# Mutating a nanobody against a transglycosylase SLT domain protein

The starting design is a nanobody (VHH) that sits against helices and a short loop of a Burkholderiaceae transglycosylase SLT domain-containing protein, using CDR3 and part of its framework. All structures here are predicted, and each mutation's effect is inferred from the computed interface rather than measured.

Target sequence: MEDQGFEACVVQAEAKYAVPSCILRAVHEVESSGNLNPGIVRSNRNGTKDYGVTQINTVWTNYFQRNFGISASQFANNACLAVNGAAYIIRYEINASGDFWTGVGRYHSRTPGEHDRYVRKVATQAQRFGCLIR

Starting nanobody: QLQLVESGGGLVQAGGSLRLSCTASGSALLMGWFRQGPGKEREFVAYINLSDGSTYYADSVKGRFTISRDNAKNTLYLQMNSLKSEDTAVYYCAASLDGNLIYYDVWGKGTRVTVSS

This is the structural model for those sequences.
Amino acid sequence: MEDQGFEACVVQAEAKYAVPSCILRAVHEVESSGNLNPGIVRSNRNGTKDYGVTQINTVWTNYFQRNFGISASQFANNACLAVNGAAYIIRYEINASGDFWTGVGRYHSRTPGEHDRYVRKVATQAQRFGCLIR
Amino acid sequence: QLQLVESGGGLVQAGGSLRLSCTASGSALLMGWFRQGPGKEREFVAYINLSDGSTYYADSVKGRFTISRDNAKNTLYLQMNSLKSEDTAVYYCAASLDGNLIYYDVWGKGTRVTVSS
């Protein structure tokens, strides 16, 4: 039942959100080079911040604060929470767009050029983690 | 499987109080209350982390509602004070077996609270 390590968190997030574990691992690699250290926060030029090992943006941490009572600091300091947050966001965006890769890209950006570059990065890493990507 | 049964809902005047209960048939690491008002999406009310006792509240209820747990009775409570008409909703108890803060594995059927003027 309890999460005993980061790998268990990834497997549980896959089961809970129907986002393949290879995609979650790829996003983790793209966002922080697979870092597990607490306290990762990066500032964006538009005044927002990205929190934790999966770099969850202020727009989403505000959503999680309002809808689940979860602070941005908790995302920054908890790798398991960060991967579960990423899985939630990706599932939300997949459902909202009706398309798997559109949803994955929206984790990063809705801007077409940035979206497509992100999708390519994630797809490349996902192949290394065992996804079969065309 | 864990089952959650809410009780304590009813009709109450604005400014009044109610206490909701949620009896659990098993263990969880985190429990919370959610509510769904007429024509609205379900929204967060409060949660308690059962491992360390920490609590968190939606801004709309902070200072008026209190979440608590009686471990001996395996029962979660929501004390609702200074009730307003916008608190009218079906209130759901939910549990996260592994303490996941954004995925609740088990949901109760809900208990209705109506706040009248």
């Amino acid at each position: 039942m309890e999460d005993q390590g980061f790998e268990a968190c990834v497997v549980q997030a896959e089961a809970k959100y129907a986002v393949p574990s290879c995609i979650l691992r790829a996003v983790h690699e793209v966002e922080s080079s697979g870092n597990l250290n607490p306290g990762i926060v990066r500032s964006n030029r538009n005044g927002t911040k990205d929190y934790g090992v999966t770099q969850i943006n202020t727009v989403w941490t505000n959503y999680f604060q309002r809808n689940f009572g979860i602070s941005a600091s908790q995302f920054a300091n908890n790798a398991c929470l960060a991967v579960n947050g990423a899985a939630y966001i990706i599932r939300y965006e997949i459902n909202a767009s009706g398309d798997f890769w559109t949803g994955v890209g929206r984790y990063h950006s809705r801007t077409p050029g940035e979206h497509d570059r992100y999708v390519r990065k994630v797809a490349t890493q996902a192949q290394r983690f065992g996804c079969l990507i065309r | 499987q864990l089952q959650l049964v809410e009780s304590g809902g009813g009709l109450v005047q604005a400014g009044g109080s109610l206490r909701l209960s949620c009896t659990a048939s098993g263990s969880a690491l985190l429990m919370g209350w959610f509510r769904q008002g007429p024509g609205k999406e379900r929204e967060f009310v409060a949660y308690i982390n059962l491992s360390d006792g920490s609590t968190y509240y939606a801004d709309s209820v902070k200072g008026r509602f209190t979440i608590s747990r009686d471990n001996a009775k395996n029962t979660l409570y929501l004390q609702m004070n200074s009730l307003k008409s916008e608190d009218t909703a079906v209130y759901y108890c939910a549990a996260s077996l592994d303490g996941n803060l954004i995925y609740y594995d088990v949901w109760g059927k809900g208990t209705r609270v109506t706040v009248s003027s």

Numbering runs sequentially along each chain, with no antibody scheme. In CDR3, I102 lies among target F64, F68, I70, N84 and Y88, while L101 rests on target I70 and L81. Around them, N100 hydrogen-bonds to target N84, D98 forms a salt bridge with target K16, and Y103 leans on target K16 and Y17. From the framework, F44 covers target N67, F68 and G69, and Y47 touches that glycine and hydrogen-bonds to its backbone.

Each mutant is built from and compared with the best design so far, called the reference.

## N100->W

With N100->W, the modelled interface deteriorates. Asparagine hydrogen-bonds to target N84, whereas the tryptophan mutant cannot be placed reliably. The indole may be too bulky for this spot, and N100 stays.

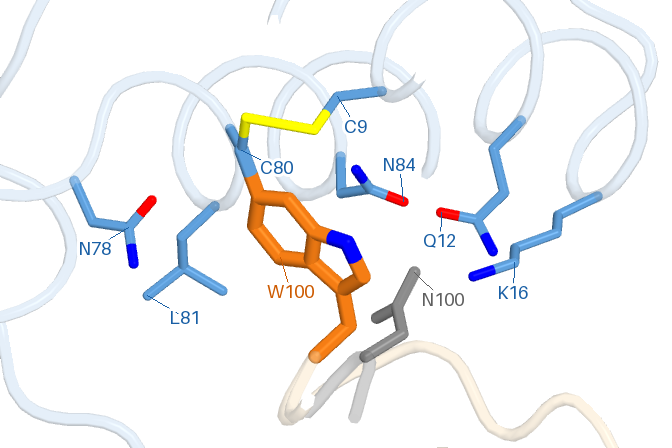
N100->W near target Q12, K16, L81 and N84, with the old side chain gray, the new one orange and target residues blue. Throughout, dashed lines are the polar contacts of just the one model drawn; the description keeps to bonds found in a majority of the models.

## I102->L

The I102->L mutant is predicted to bind more tightly and becomes the reference. Leucine keeps the contacts with target F64, F68, I70 and N84, trades Y88 for L81, and adds a hydrogen bond from its backbone to target Y17. The two side chains are isomers, so the gain probably comes from shape: branching farther from the backbone may let leucine settle better into this mostly hydrophobic pocket.

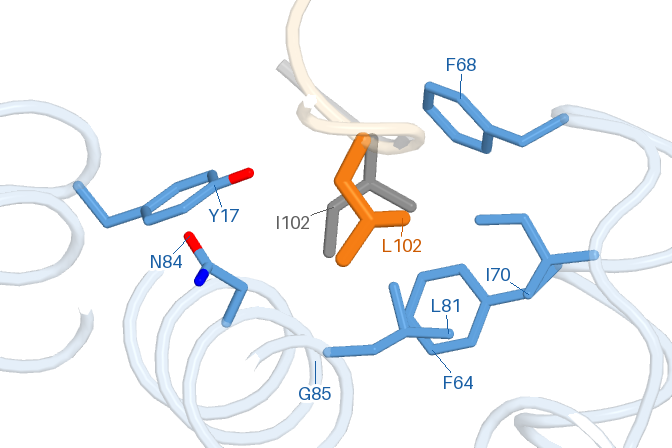
I102->L among target Y17, F64, F68, I70, L81 and N84.

## L102->V

The predicted effect of L102->V is strongly negative. The well-defined arrangement around leucine gives way to an uncertain binding mode. Valine is a carbon shorter and branches next to the backbone, so it plausibly cannot span the pocket between target F64, F68 and L81.

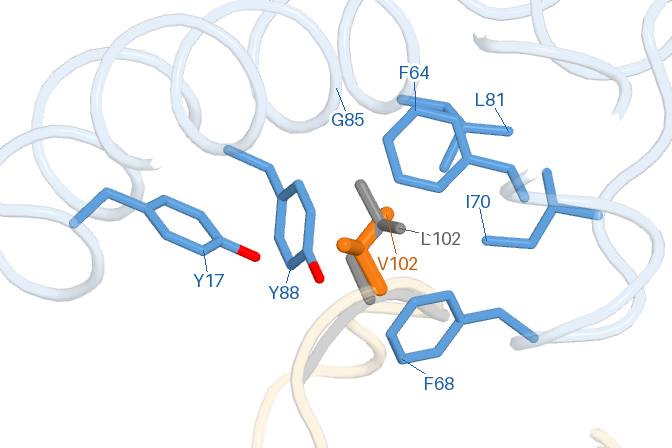
L102->V with target F64, F68, I70, L81 and Y88.

## L101->F

L101->F makes the modelled interface deteriorate sharply. Leucine lies against target I70 and L81, but no dependable placement emerges for the mutant. Phenylalanine is also hydrophobic, which suggests that the trouble is its larger, rigid ring.

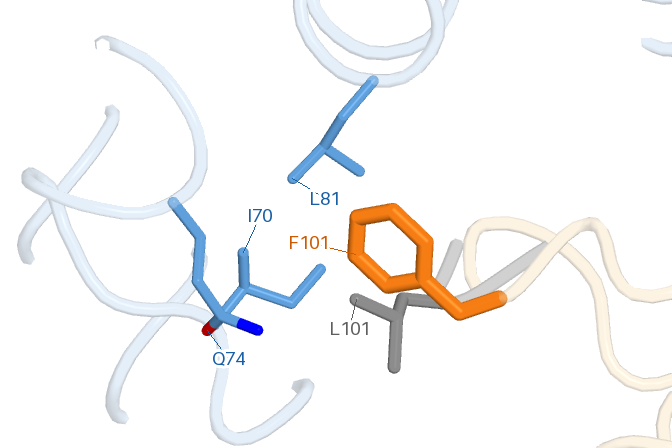
L101->F laid onto the reference pose, beside target I70, Q74 and L81.

## L102->F

With L102->F, the nanobody is predicted to bind much more weakly. The model is too uncertain to show what replaces leucine's pocket contacts and its backbone bond to target Y17. Taken with valine, this points to a pocket that tolerates little change in size either way.

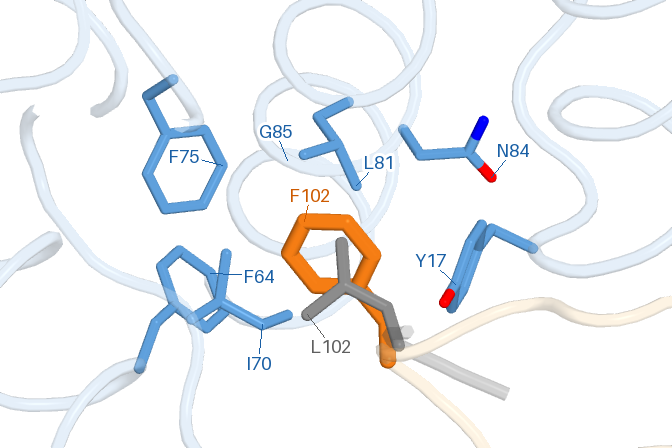
L102->F surrounded by target Y17, F64, I70, F75 and L81.

## N100->A

N100->A leaves the modelled interface essentially unchanged in quality, and the reference keeps asparagine. Alanine gives up the hydrogen bond to target N84 and only grazes target K16, while nanobody Y47 loses contact with target G69. That hydrogen bond seems to be worth little, perhaps because water can replace it. Tryptophan's earlier penalty therefore looks more like a matter of bulk.

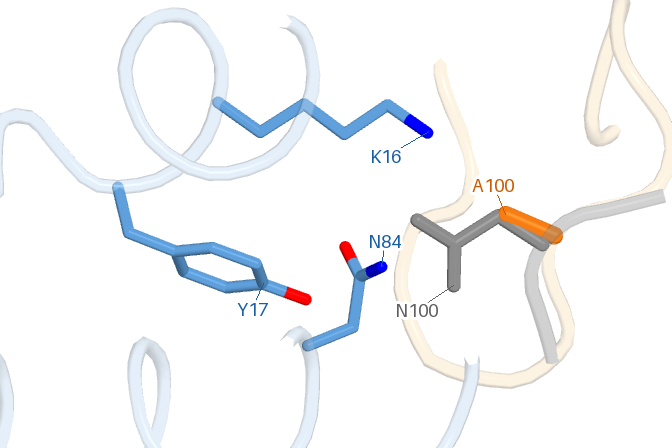
N100->A near target K16, Y17 and N84.

## L101->H

L101->H has a strongly negative predicted effect. Leucine offers target I70 and L81 a matching aliphatic surface, while histidine brings a polar ring and leaves the docking unresolved. Burying its nitrogens against those side chains would probably be costly.

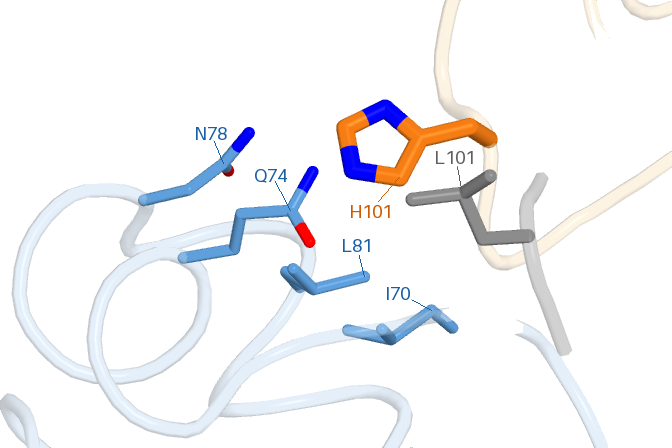
L101->H beside target I70, Q74, N78 and L81.

## L101->Y

The L101->Y mutant is predicted to bind far more weakly, so leucine stays. No trustworthy geometry replaces its contacts with target I70 and L81. Phenylalanine, histidine and tyrosine differ in polarity yet fare alike, making the flat aromatic shape a likely shared problem.

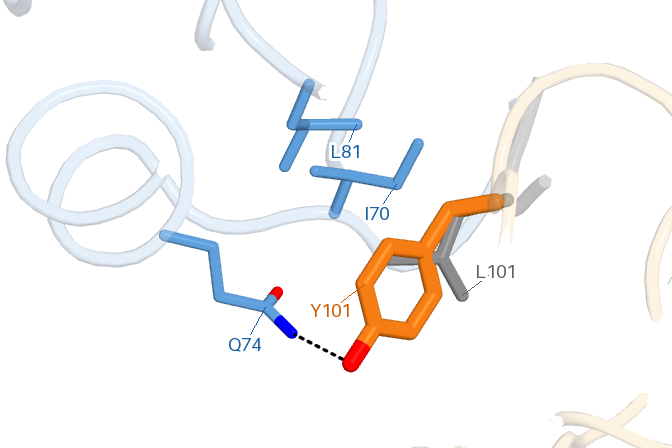
L101->Y next to target I70, Q74 and L81.

## Y47->L + Y103->D

The modelled interface deteriorates greatly with Y47->L + Y103->D, and neither is kept. In the reference, Y47 touches target G69 and Y103 touches target K16, whereas the mutant's position is uncertain. Aspartate could in principle pair with the lysine, but two aromatic surfaces disappear at once, and the damage cannot be assigned to either mutation.

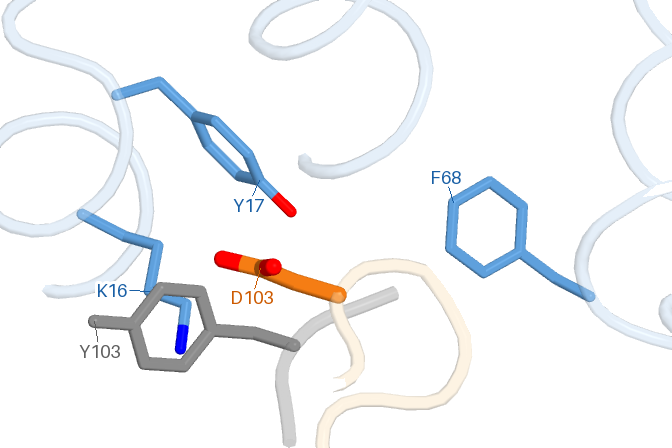
Y103->D with target K16, Y17 and F68.

## Y56->S

With Y56->S, the modelled interface improves greatly, and this mutant becomes the reference. At the edge of CDR2, tyrosine rests against target Q74, while serine instead hydrogen-bonds to the backbone of target G69. Glycine leaves its backbone accessible, and a short hydroxyl side chain may let the nanobody approach this loop more closely.

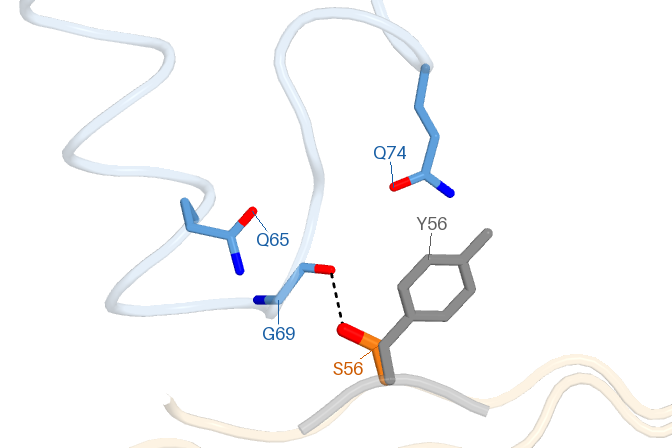
Y56->S near target Q65, G69 and Q74.

## L101->P + Y103->W

The predicted effect of L101->P + Y103->W is positive, and both are carried forward. Proline keeps leucine's contacts with target I70 and L81. Tryptophan reaches target K16 and Y17, where the reference's tyrosine meets only K16. Elsewhere, nanobody Y47 loses contact with target G69, and nanobody D105 loses a salt bridge it has with target K16 in the reference.

Proline may stiffen CDR3, and the indole offers a broader surface, but either mutation or both could account for the gain.

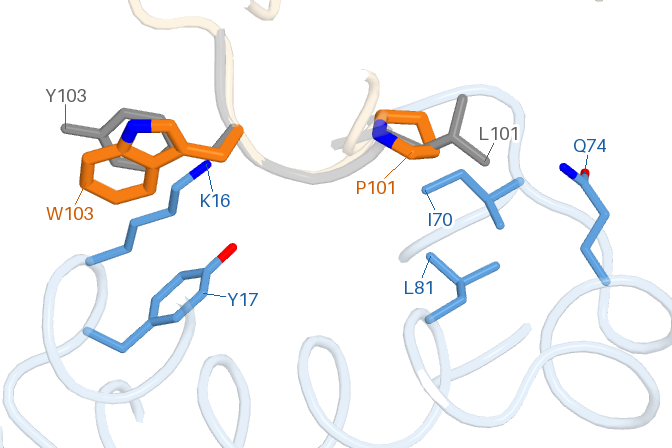
L101->P + Y103->W with target K16, Y17, I70 and L81.

## W103->L

The W103->L mutant is predicted to bind more weakly. Leucine still touches target K16 but no longer reaches Y17. A broad aromatic face probably bridges the lysine's hydrocarbon stem and the neighbouring ring better, and tryptophan is retained.

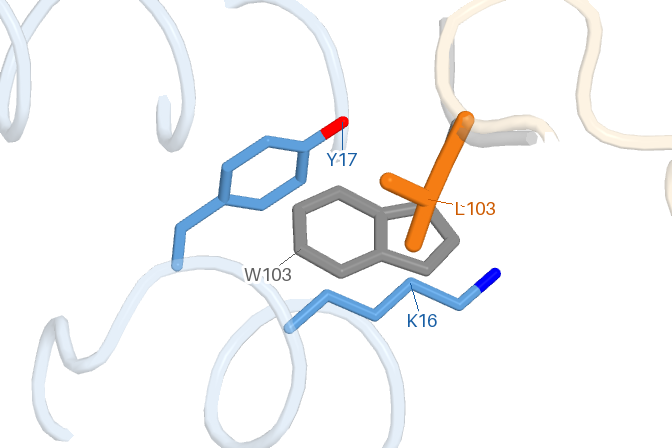
W103->L beside target K16 and Y17.

## P101->R

For P101->R, the predicted effect is large and negative. Proline sits against target I70 and L81, whereas the arginine mutant has no reliably defined position. A long, charged side chain is presumably a poor partner for this small nonpolar patch.

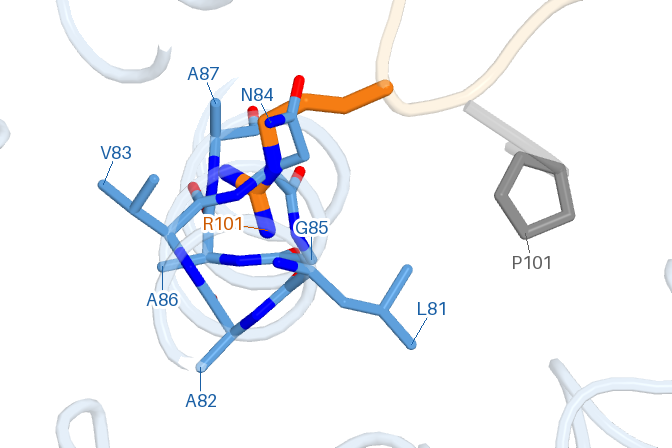
P101->R laid onto the reference pose, near target L81, A82, N84 and G85.

## Y47->V

After Y47->V, the modelled interface deteriorates severely. In the current reference, Y47 hydrogen-bonds to target Q74, while valine makes no consistent contact with the target. It lacks both the reach and the hydroxyl, and either loss may matter. Removing Y47 may thus also have hurt the earlier Y47->L + Y103->D mutant.

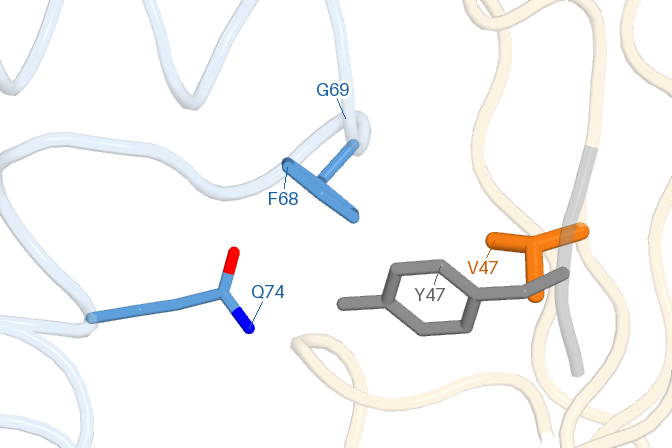
Y47->V near target F68, G69 and Q74.

## N100->D + L102->D

With N100->D + L102->D, the nanobody is predicted to bind much more weakly, and the reference stands. There, N100 hydrogen-bonds to target N84, while L102 contacts target F64, F68, I70, F75, L81 and N84 and bonds through its backbone to Y17. The mutant yields no convincing arrangement. A carboxylate in that hydrophobic pocket is a plausible cause, although neither mutation is tested alone.

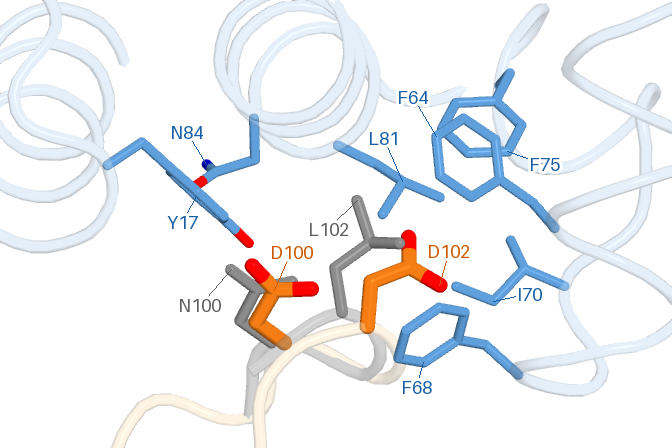
N100->D + L102->D laid onto the reference pose, among target Y17, F64, F68, I70, F75, L81 and N84.

## The best design and what the target favors

The best design carries Y56->S + L101->P + I102->L + Y103->W. Its interface is modelled with confidence, and it is predicted to bind much more tightly than the start.

Final nanobody: QLQLVESGGGLVQAGGSLRLSCTASGSALLMGWFRQGPGKEREFVAYINLSDGSTSYADSVKGRFTISRDNAKNTLYLQMNSLKSEDTAVYYCAASLDGNPLWYDVWGKGTRVTVSS

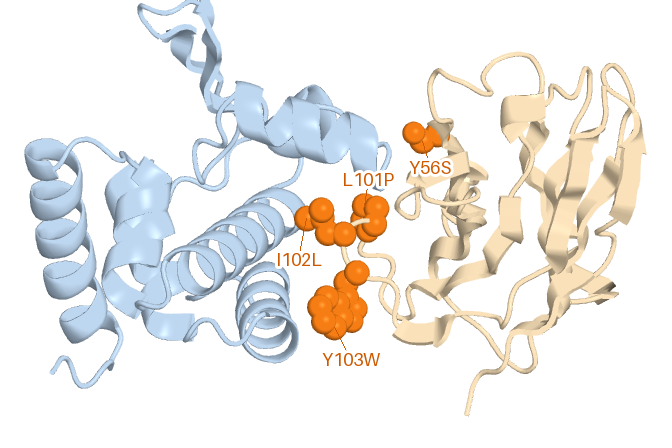
The final complex, with the target pale blue, the nanobody pale orange and side chains that differ from the start as orange spheres.

In CDR3, the predictions favor leucine at 102, fitted into the pocket formed by target F64, F68, I70, F75 and L81. Position 101 suits a nonpolar, nonaromatic residue, leucine or proline, against target I70 and L81. Position 103 suits a broad aromatic over target K16 and Y17, while 100 accepts asparagine or alanine.

Outside CDR3, they favor serine at 56 to meet the backbone of target G69, and tyrosine at 47 to reach target Q74. Nanobody F44 and D98 make the same contacts in the starting and final designs, but their importance is untested.

On the nanobody, the predictions argue against tryptophan at 100, aromatics or arginine at 101, valine or phenylalanine at 102, paired aspartates at 100 and 102, and smaller aliphatic replacements for the rings at 47 and 103.